Biochemist: The target is GTP cyclohydrolase I, with the sequence: MIVASYSFRVRYAEVDSMKFVYYGNYAQYFELGRVELFRKIGISYNEIEKRGIWLPVSEFSVKYIKSARYDDLLTVKTYIRKIPGVRIIFDYELFNEKNELITTASTTLYFFDPERKKIISCPDFLLTLIKDNWK

The starting minibinder is: GVSDYPVRVVISPDGREVYFKNIPFPPDDDPITVTLRRSPDGWYVTIRRDPDDEAVFLYRDDGEVELLRRR

The two are predicted to dock like this:
Amino acid sequence: MIVASYSFRVRYAEVDSMKFVYYGNYAQYFELGRVELFRKIGISYNEIEKRGIWLPVSEFSVKYIKSARYDDLLTVKTYIRKIPGVRIIFDYELFNEKNELITTASTTLYFFDPERKKIISCPDFLLTLIKDNWK
Amino acid sequence: GVSDYPVRVVISPDGREVYFKNIPFPPDDDPITVTLRRSPDGWYVTIRRDPDDEAVFLYRDDGEVELLRRR
Repeated sequence: MIVASYSFRVRYAEVDSMKFVYYGNYAQYFELGRVELFRKIGISYNEIEKRGIWLPVSEFSVKYIKSARYDDLLTVKTYIRKIPGVRIIFDYELFNEKNELITTASTTLYFFDPERKKIISCPDFLLTLIKDNWK
Repeated sequence: GVSDYPVRVVISPDGREVYFKNIPFPPDDDPITVTLRRSPDGWYVTIRRDPDDEAVFLYRDDGEVELLRRR
């Protein structure tokens, strides 16, 4: 599998008037994790798109276990557990400074060629990067 | 139940950014699961607090929201 970690502080823009993170804003933390995982294996998300490959989300699941507040230091751990085919699945675990699990999530994305308007298998350049970094 | 707290979901056209407008209180030790699944004309949104407190909505691309099921 592939695993990556990324740490960040919760900002005021992400919280409500009681300083709790809005449930929807957790999605941006998972995106950060996904982007940093790609960087770890040697490609930016922007480069994937420049090569004519889009990765739309088809499923997103999140379990909110404990709250996060303004200025918390959070760590997102992002996983690819299966070699992708037509779909790529990321799993996420979000931890606070006390190393408590506060959120779990999963995203399923599919590979899309926008020029041909077709769903495709994971392109070879990306599949090679994933396999080369597989543990 | 979870159907009493309408979650507003906004999803970018490419599905890469997802926004929920507020659930009214934090989940501290009272977990809430939210699942979004793409359909041809919108998103199925499932909100679950436990197996017996669940609601399923259809958020259509035209902006309509329909409650499909609750427990």

Structural biologist: Every structure and binding outcome here is a prediction from modeled complexes, not a measurement.

Biochemist: The first round makes two binder loop edits, F20→L and P27→R. F20 rests against target G24, F60, V62 and Y64, and P27 against target Y23 and S67. Does binding survive intact?

Structural biologist: Yes, it is predicted to hold, and the starting design remains the parent. L20 keeps target F60 and forms a backbone hydrogen bond with G24, while R27 only grazes target I65. The new bond may offset lost packing.

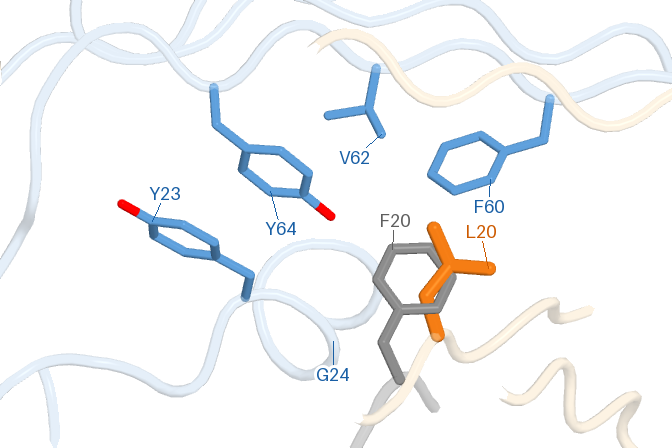
Binder F20→L, old side chain gray and new orange, is shown with target Y23, G24, F60, V62 and Y64 in blue. These views use one predicted model apiece and draw its polar contacts as dashes; the discussion ignores those that don't recur across predictions.

Biochemist: I32, in the binder's first strand, touches target Y23 and pairs backbones with Y64. Say what I32→L does to the interaction.

Structural biologist: Nothing notable in the prediction, so the parent stays. Leucine, similarly sized and hydrophobic, preserves both contacts.

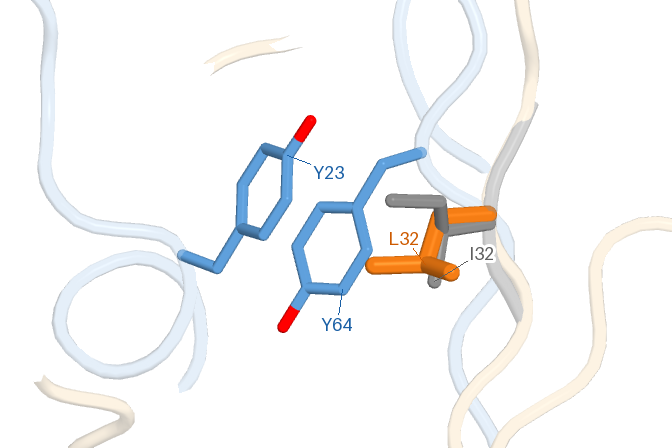
Binder I32→L is shown with target Y23 and Y64.

Biochemist: On that strand, T33 brushes target S61, V62 and K63, while T35 touches and hydrogen-bonds to target S61. Is T33→Y with T35→N an upgrade?

Structural biologist: No, more of a predicted sidegrade, and neither is kept. N35 hydrogen-bonds to target E59 and S61, but Y33 hardly engages, so its ring probably adds little.

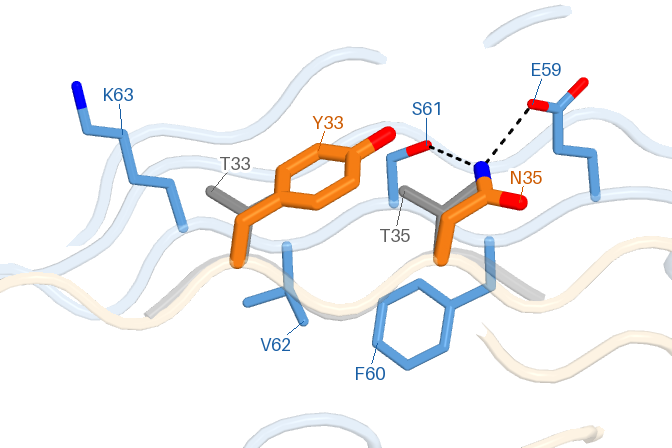
Binder T33→Y and T35→N are shown with target E59 through K63.

Biochemist: Binder loop residue I23 touches target Y23, and strand residue L36 both touches and pairs backbones with target F60. Compared with the parent, does I23→F with L36→D improve binding?

Structural biologist: No, predicted binding declines, and both are dropped. The variant has no reliable placement, so its contacts are unknown. Burying aspartate's charge beside a phenyl ring could be costly, but neither edit is isolated.

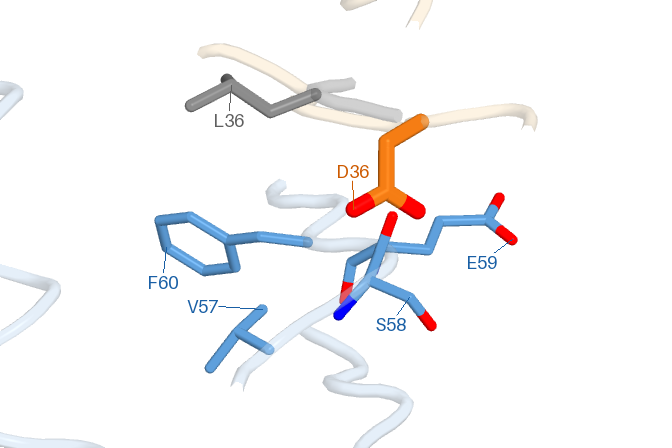
Binder L36→D, laid onto the parent's pose, is shown with target V57 through F60.

Biochemist: In the binder's loops, D14 sits near the like charge of target E49, and D29 skims target I65 and K66. Would swapping to D14→Q with D29→G improve our hit?

Structural biologist: Yes, a predicted improvement, and this becomes the parent. Q14 lies against target W54, while G29 makes no lasting contact. Relieving charge repulsion plausibly helps, though glycine's flexibility could also contribute.

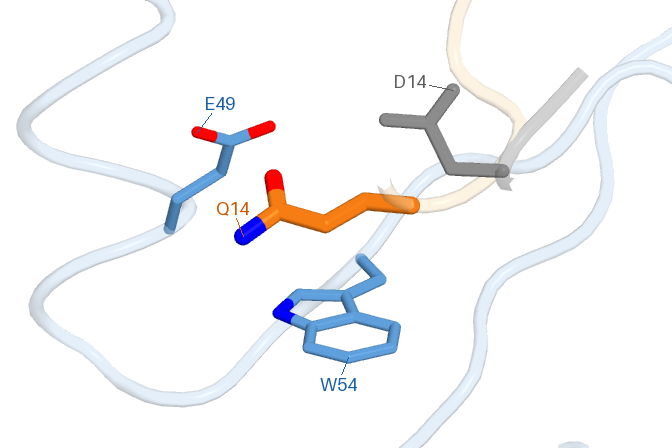
Binder D14→Q is shown with target E49 and W54.

Biochemist: Binder I23 touches target Y23, and W43, on the second strand, covers target V57 and S58. Is the I23→Y, W43→Q variant predicted to bind more strongly?

Structural biologist: No, it appears comparable, and the parent stands. The new tyrosine touches target Y23 and adds a backbone hydrogen bond to it, while Q43 disengages. Gain and loss may cancel.

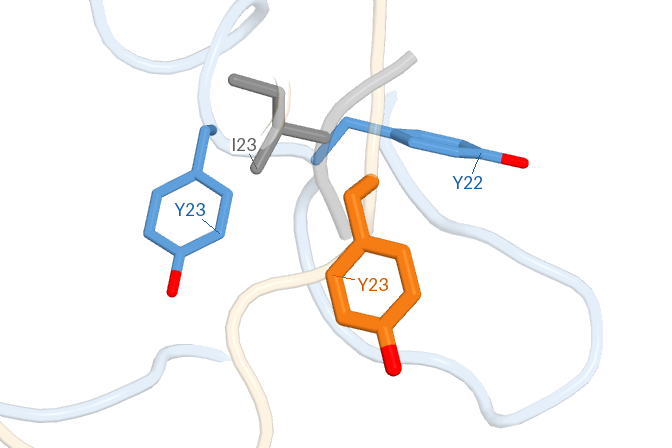
Binder I23→Y is shown with target Y22 and Y23.

Biochemist: In this parent, binder I32 still touches target Y23 and pairs backbones with Y64. Does binding survive I32→L intact?

Structural biologist: Yes, intact in the model, though the edit is not adopted. Both contacts persist, and binder P31 leaves target I65 at no evident cost.

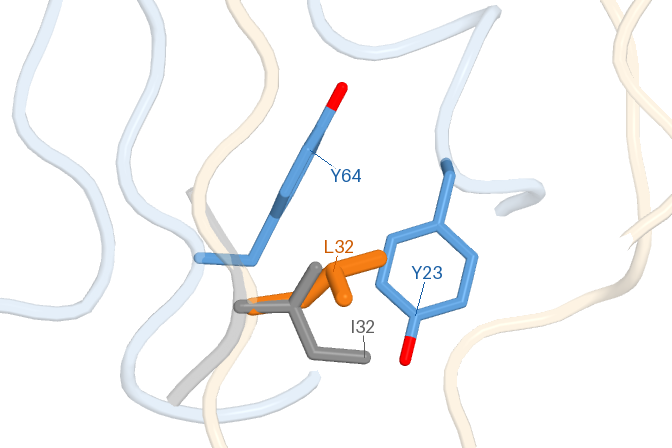
Binder I32→L appears beside target Y23 and Y64.

Biochemist: Binder I23 meets target Y23, and binder P27 now meets the target's F20. Say what I23→L with P27→R does to the interaction.

Structural biologist: The predicted interaction holds, leaving the parent unchanged. L23 keeps its contact and R27 has no stable partner. Binder F25 settles against target F20 and V21, perhaps compensating for the proline.

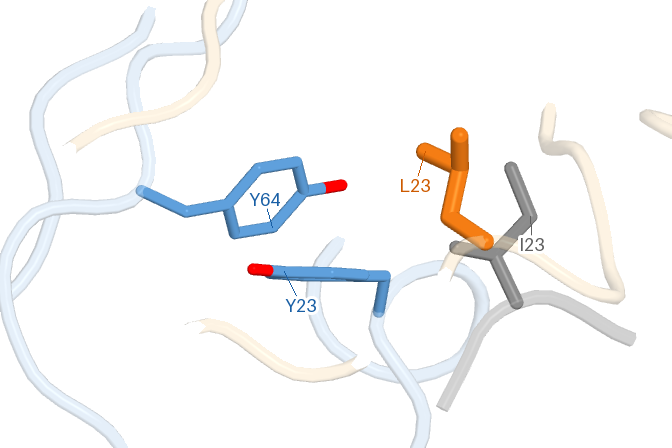
Binder I23→L is shown with target Y23 and Y64.

Biochemist: Binder loop residue E17 presses against target E31, acid against acid. Is E17→F an upgrade?

Structural biologist: No, a computed sidegrade, and it is not kept. F17 still touches target E31, and binder I32 gains packing against target Y64. Removing this repulsion apparently is not enough.

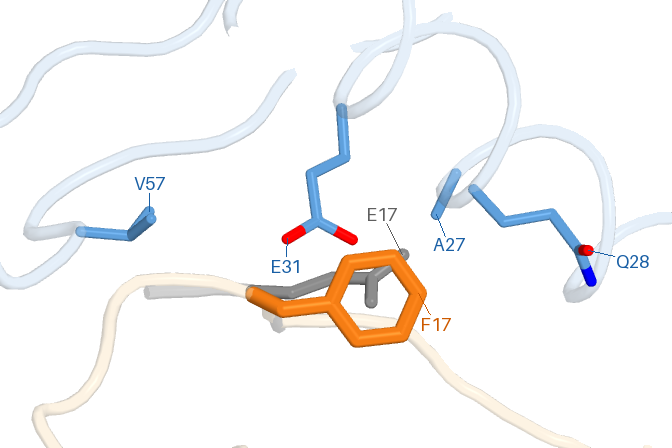
Binder E17→F is shown with target A27, Q28, E31 and V57.

Biochemist: Binder Q14 lies against target W54, with binder E17 still beside target E31. Compared with the parent, does Q14→R with E17→Y improve binding?

Structural biologist: Yes, predicted binding improves, giving a new parent. R14 keeps target W54 and forms a salt bridge with E49. Y17 contacts target Q28 and E31, and binder I32 now packs against target Y64. A more positive loop probably suits this acidic patch, though the credit cannot be divided between the edits.

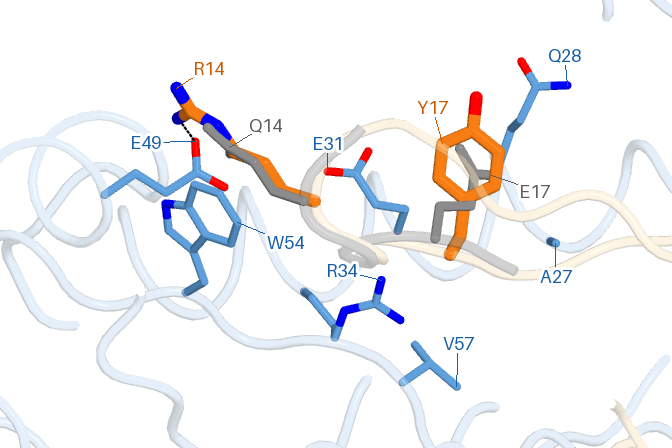
Binder Q14→R and E17→Y are shown with target residues including Q28, E31, E49 and W54.

Biochemist: Binder L36 now holds target F60 only through a backbone hydrogen bond. Would swapping to L36→Y improve our hit?

Structural biologist: Yes, a modeled improvement, and it is carried forward. Y36 keeps that bond and adds packing against target F60, which the larger ring likely reaches more easily. Elsewhere, binder N22 and P24 gain target Y22, while binder F20 loses target Y23, G24 and Y64.

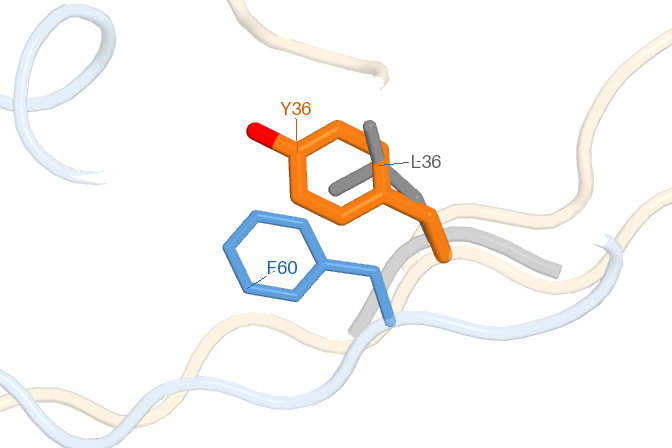
Binder L36→Y is shown with target F60.

Biochemist: Binder loop residue D30 has no lasting contact, while I32 touches target Y23 and Y64 and pairs backbones with the latter. Is the D30→E, I32→L variant predicted to bind more strongly?

Structural biologist: No, it appears to bind more weakly and is discarded. E30 remains unengaged. L32 keeps target Y23 and the backbone bond but stops packing against Y64, a plausible cause.

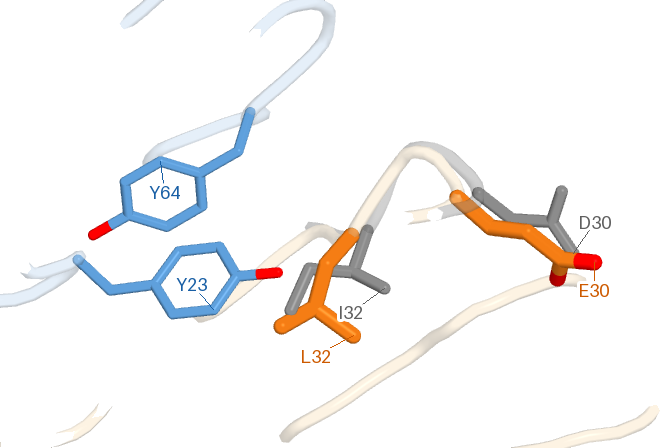
Binder D30→E and I32→L are shown with target Y23 and Y64.

Biochemist: With binder I32 nestled against target Y23 and Y64, does binding survive I32→L alone?

Structural biologist: No, it is predicted to weaken, so isoleucine stays. The backbone bond remains, but packing against target Y64 goes. The earlier parents that tolerate leucine lack that packing, suggesting isoleucine's branching matters once it reaches both rings. Binder P31 also leaves target I65, a loss tolerated earlier.

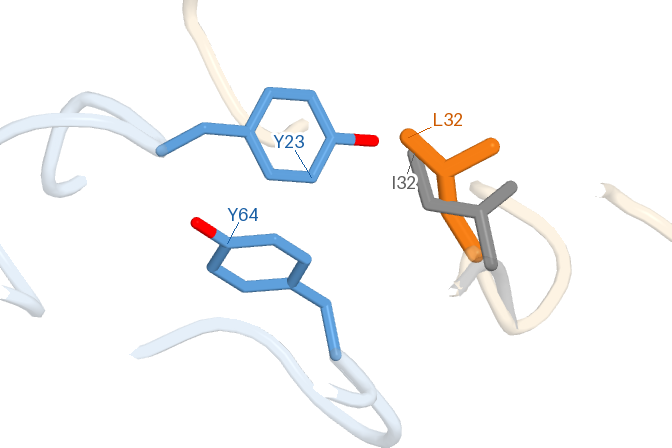
Binder I32→L is drawn next to target Y23 and Y64.

Biochemist: Binder T33 skims target S61 through K63, and Y36 touches and pairs backbones with target F60. Say what T33→S with Y36→F does to the interaction.

Structural biologist: Nothing notable is predicted, and the parent stays. S33 remains peripheral, and F36 keeps both contacts with target F60, suggesting the ring matters more than the hydroxyl.

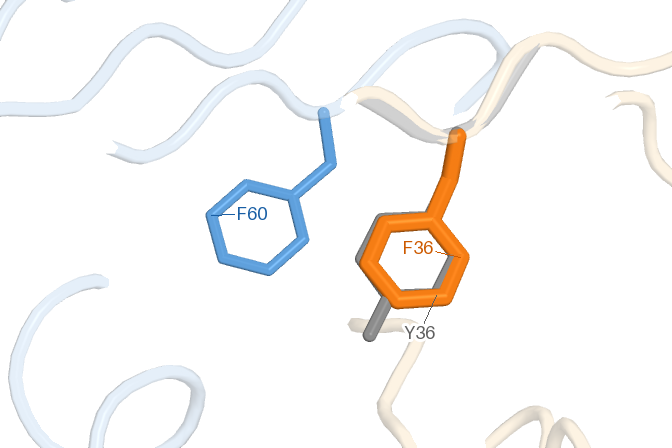
Binder Y36→F is shown with target F60.

Biochemist: Binder R14 engages target E49 and W54. In the same loop, R16 forms salt bridges with target E31 and E49, touches E31 and Y45, and has a backbone hydrogen bond with R34. Is R14→N with R16→P an upgrade?

Structural biologist: No, a large predicted downgrade, so both arginines stay. N14 touches and hydrogen-bonds to target E31, while P16 only grazes target V57 and F60. The salt bridges vanish, as does binder G15's backbone bond with target V57. Lost charge pairing and proline's rigidity may both contribute.

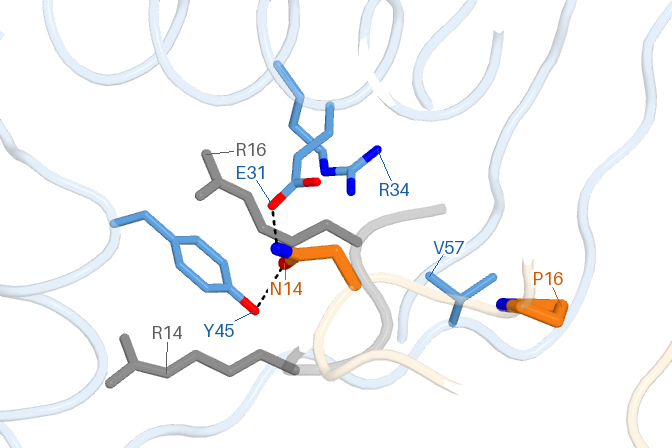
Binder R14→N and R16→P, with the parent laid onto the new pose, are shown with target E31, R34, Y45 and V57.

Biochemist: Between those arginines, G15 pairs backbones with target V57, while binder strand residue S39 has no stable contact. Compared with the parent, does G15→M with S39→A improve binding?

Structural biologist: No, predicted binding declines sharply, and neither is kept. M15 retains the bond and adds contact with target P56, while A39 stays unengaged. Binder N22 loses target Y22, but the contacts do not readily explain such a drop.

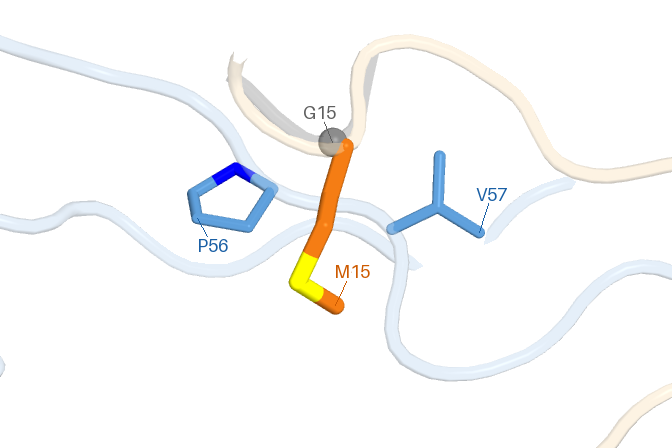
Binder G15→M is shown with target P56 and V57.

Biochemist: Binder G15 bonds to target V57, and I32 rests against target Y23 and Y64. Would swapping to G15→M with I32→L improve our hit?

Structural biologist: No, a large predicted setback, and the parent stands. M15 again touches target P56, and L32 loses packing against target Y64. The drop exceeds that of I32→L alone, implicating methionine. Perhaps the loop needs glycine's backbone freedom.

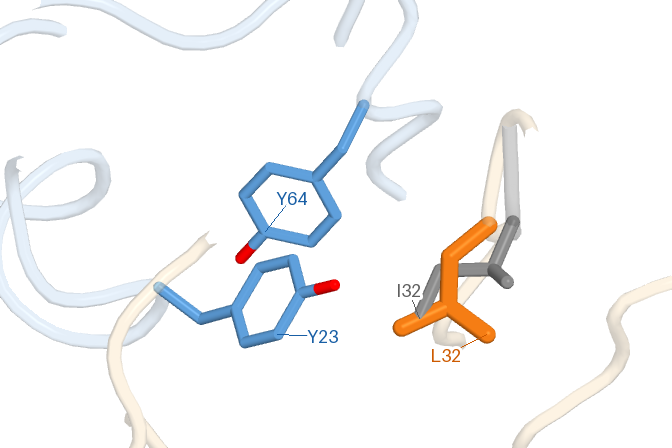
Binder I32→L is pictured with target Y23 and Y64.

Biochemist: Binder I23 now both touches and pairs backbones with target Y23, and I32 contacts target Y23 and Y64. Is the I23→L, I32→L variant predicted to bind more strongly?

Structural biologist: No, it appears weaker and is set aside. Both backbone bonds persist, but L23 stops packing against target Y23, and L32 against target Y64. Leucine's shape probably fits these rings less well in this parent.

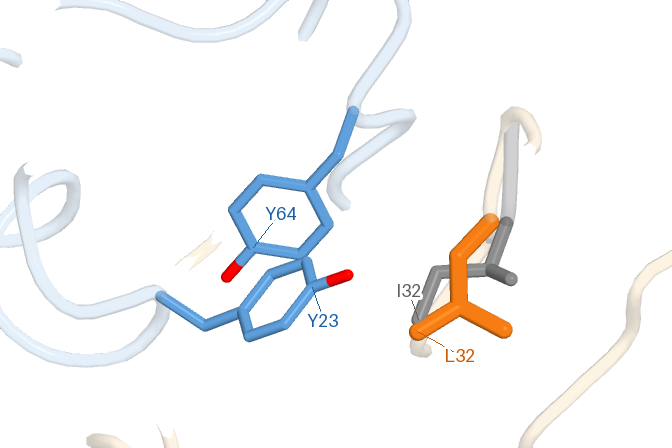
Binder I32→L is shown alongside target Y23 and Y64.

Biochemist: Which design comes out best overall?

Structural biologist: The one carrying D14→R, E17→Y, D29→G and L36→Y, which has a confidently modeled interface and is predicted to bind far better than the start: GVSDYPVRVVISPRGRYVYFKNIPFPPDGDPITVTYRRSPDGWYVTIRRDPDDEAVFLYRDDGEVELLRRR

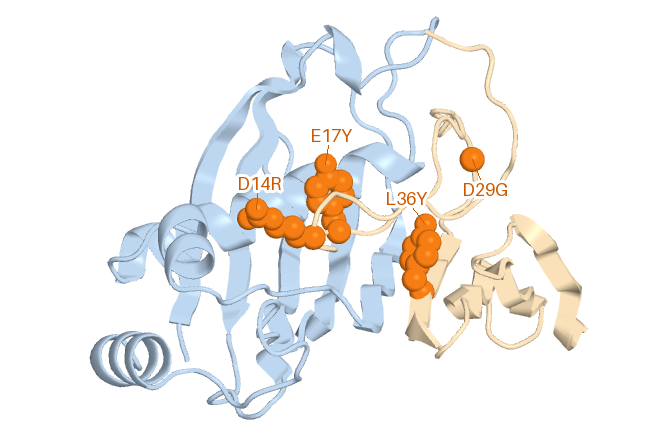
The final complex shows the target in pale blue, the binder in pale orange and side chains that differ from the start as orange spheres.

Biochemist: What does this target want from a binder?

Structural biologist: The predictions favor a strand whose positions 32, 34, 36 and 38 pair backbones with target Y64, V62, F60 and S58. They favor an aromatic ring at binder 36 against target F60, and isoleucine at 32 against target Y23 and Y64, with binder I23 and F25 also covering target Y23.

Facing target E31 and E49, they favor a positive loop, with arginines at 14 and 16, glycine between them and tyrosine at 17. Binder positions 27, 33, 35 and 43 look more forgiving in the combinations tried.

They argue against an acid at binder 14, losing both arginines, methionine at 15, and leucine at 32 once isoleucine reaches both tyrosines. Proline at 16 and aspartate at 36 are suspect too, though each appears only alongside another edit.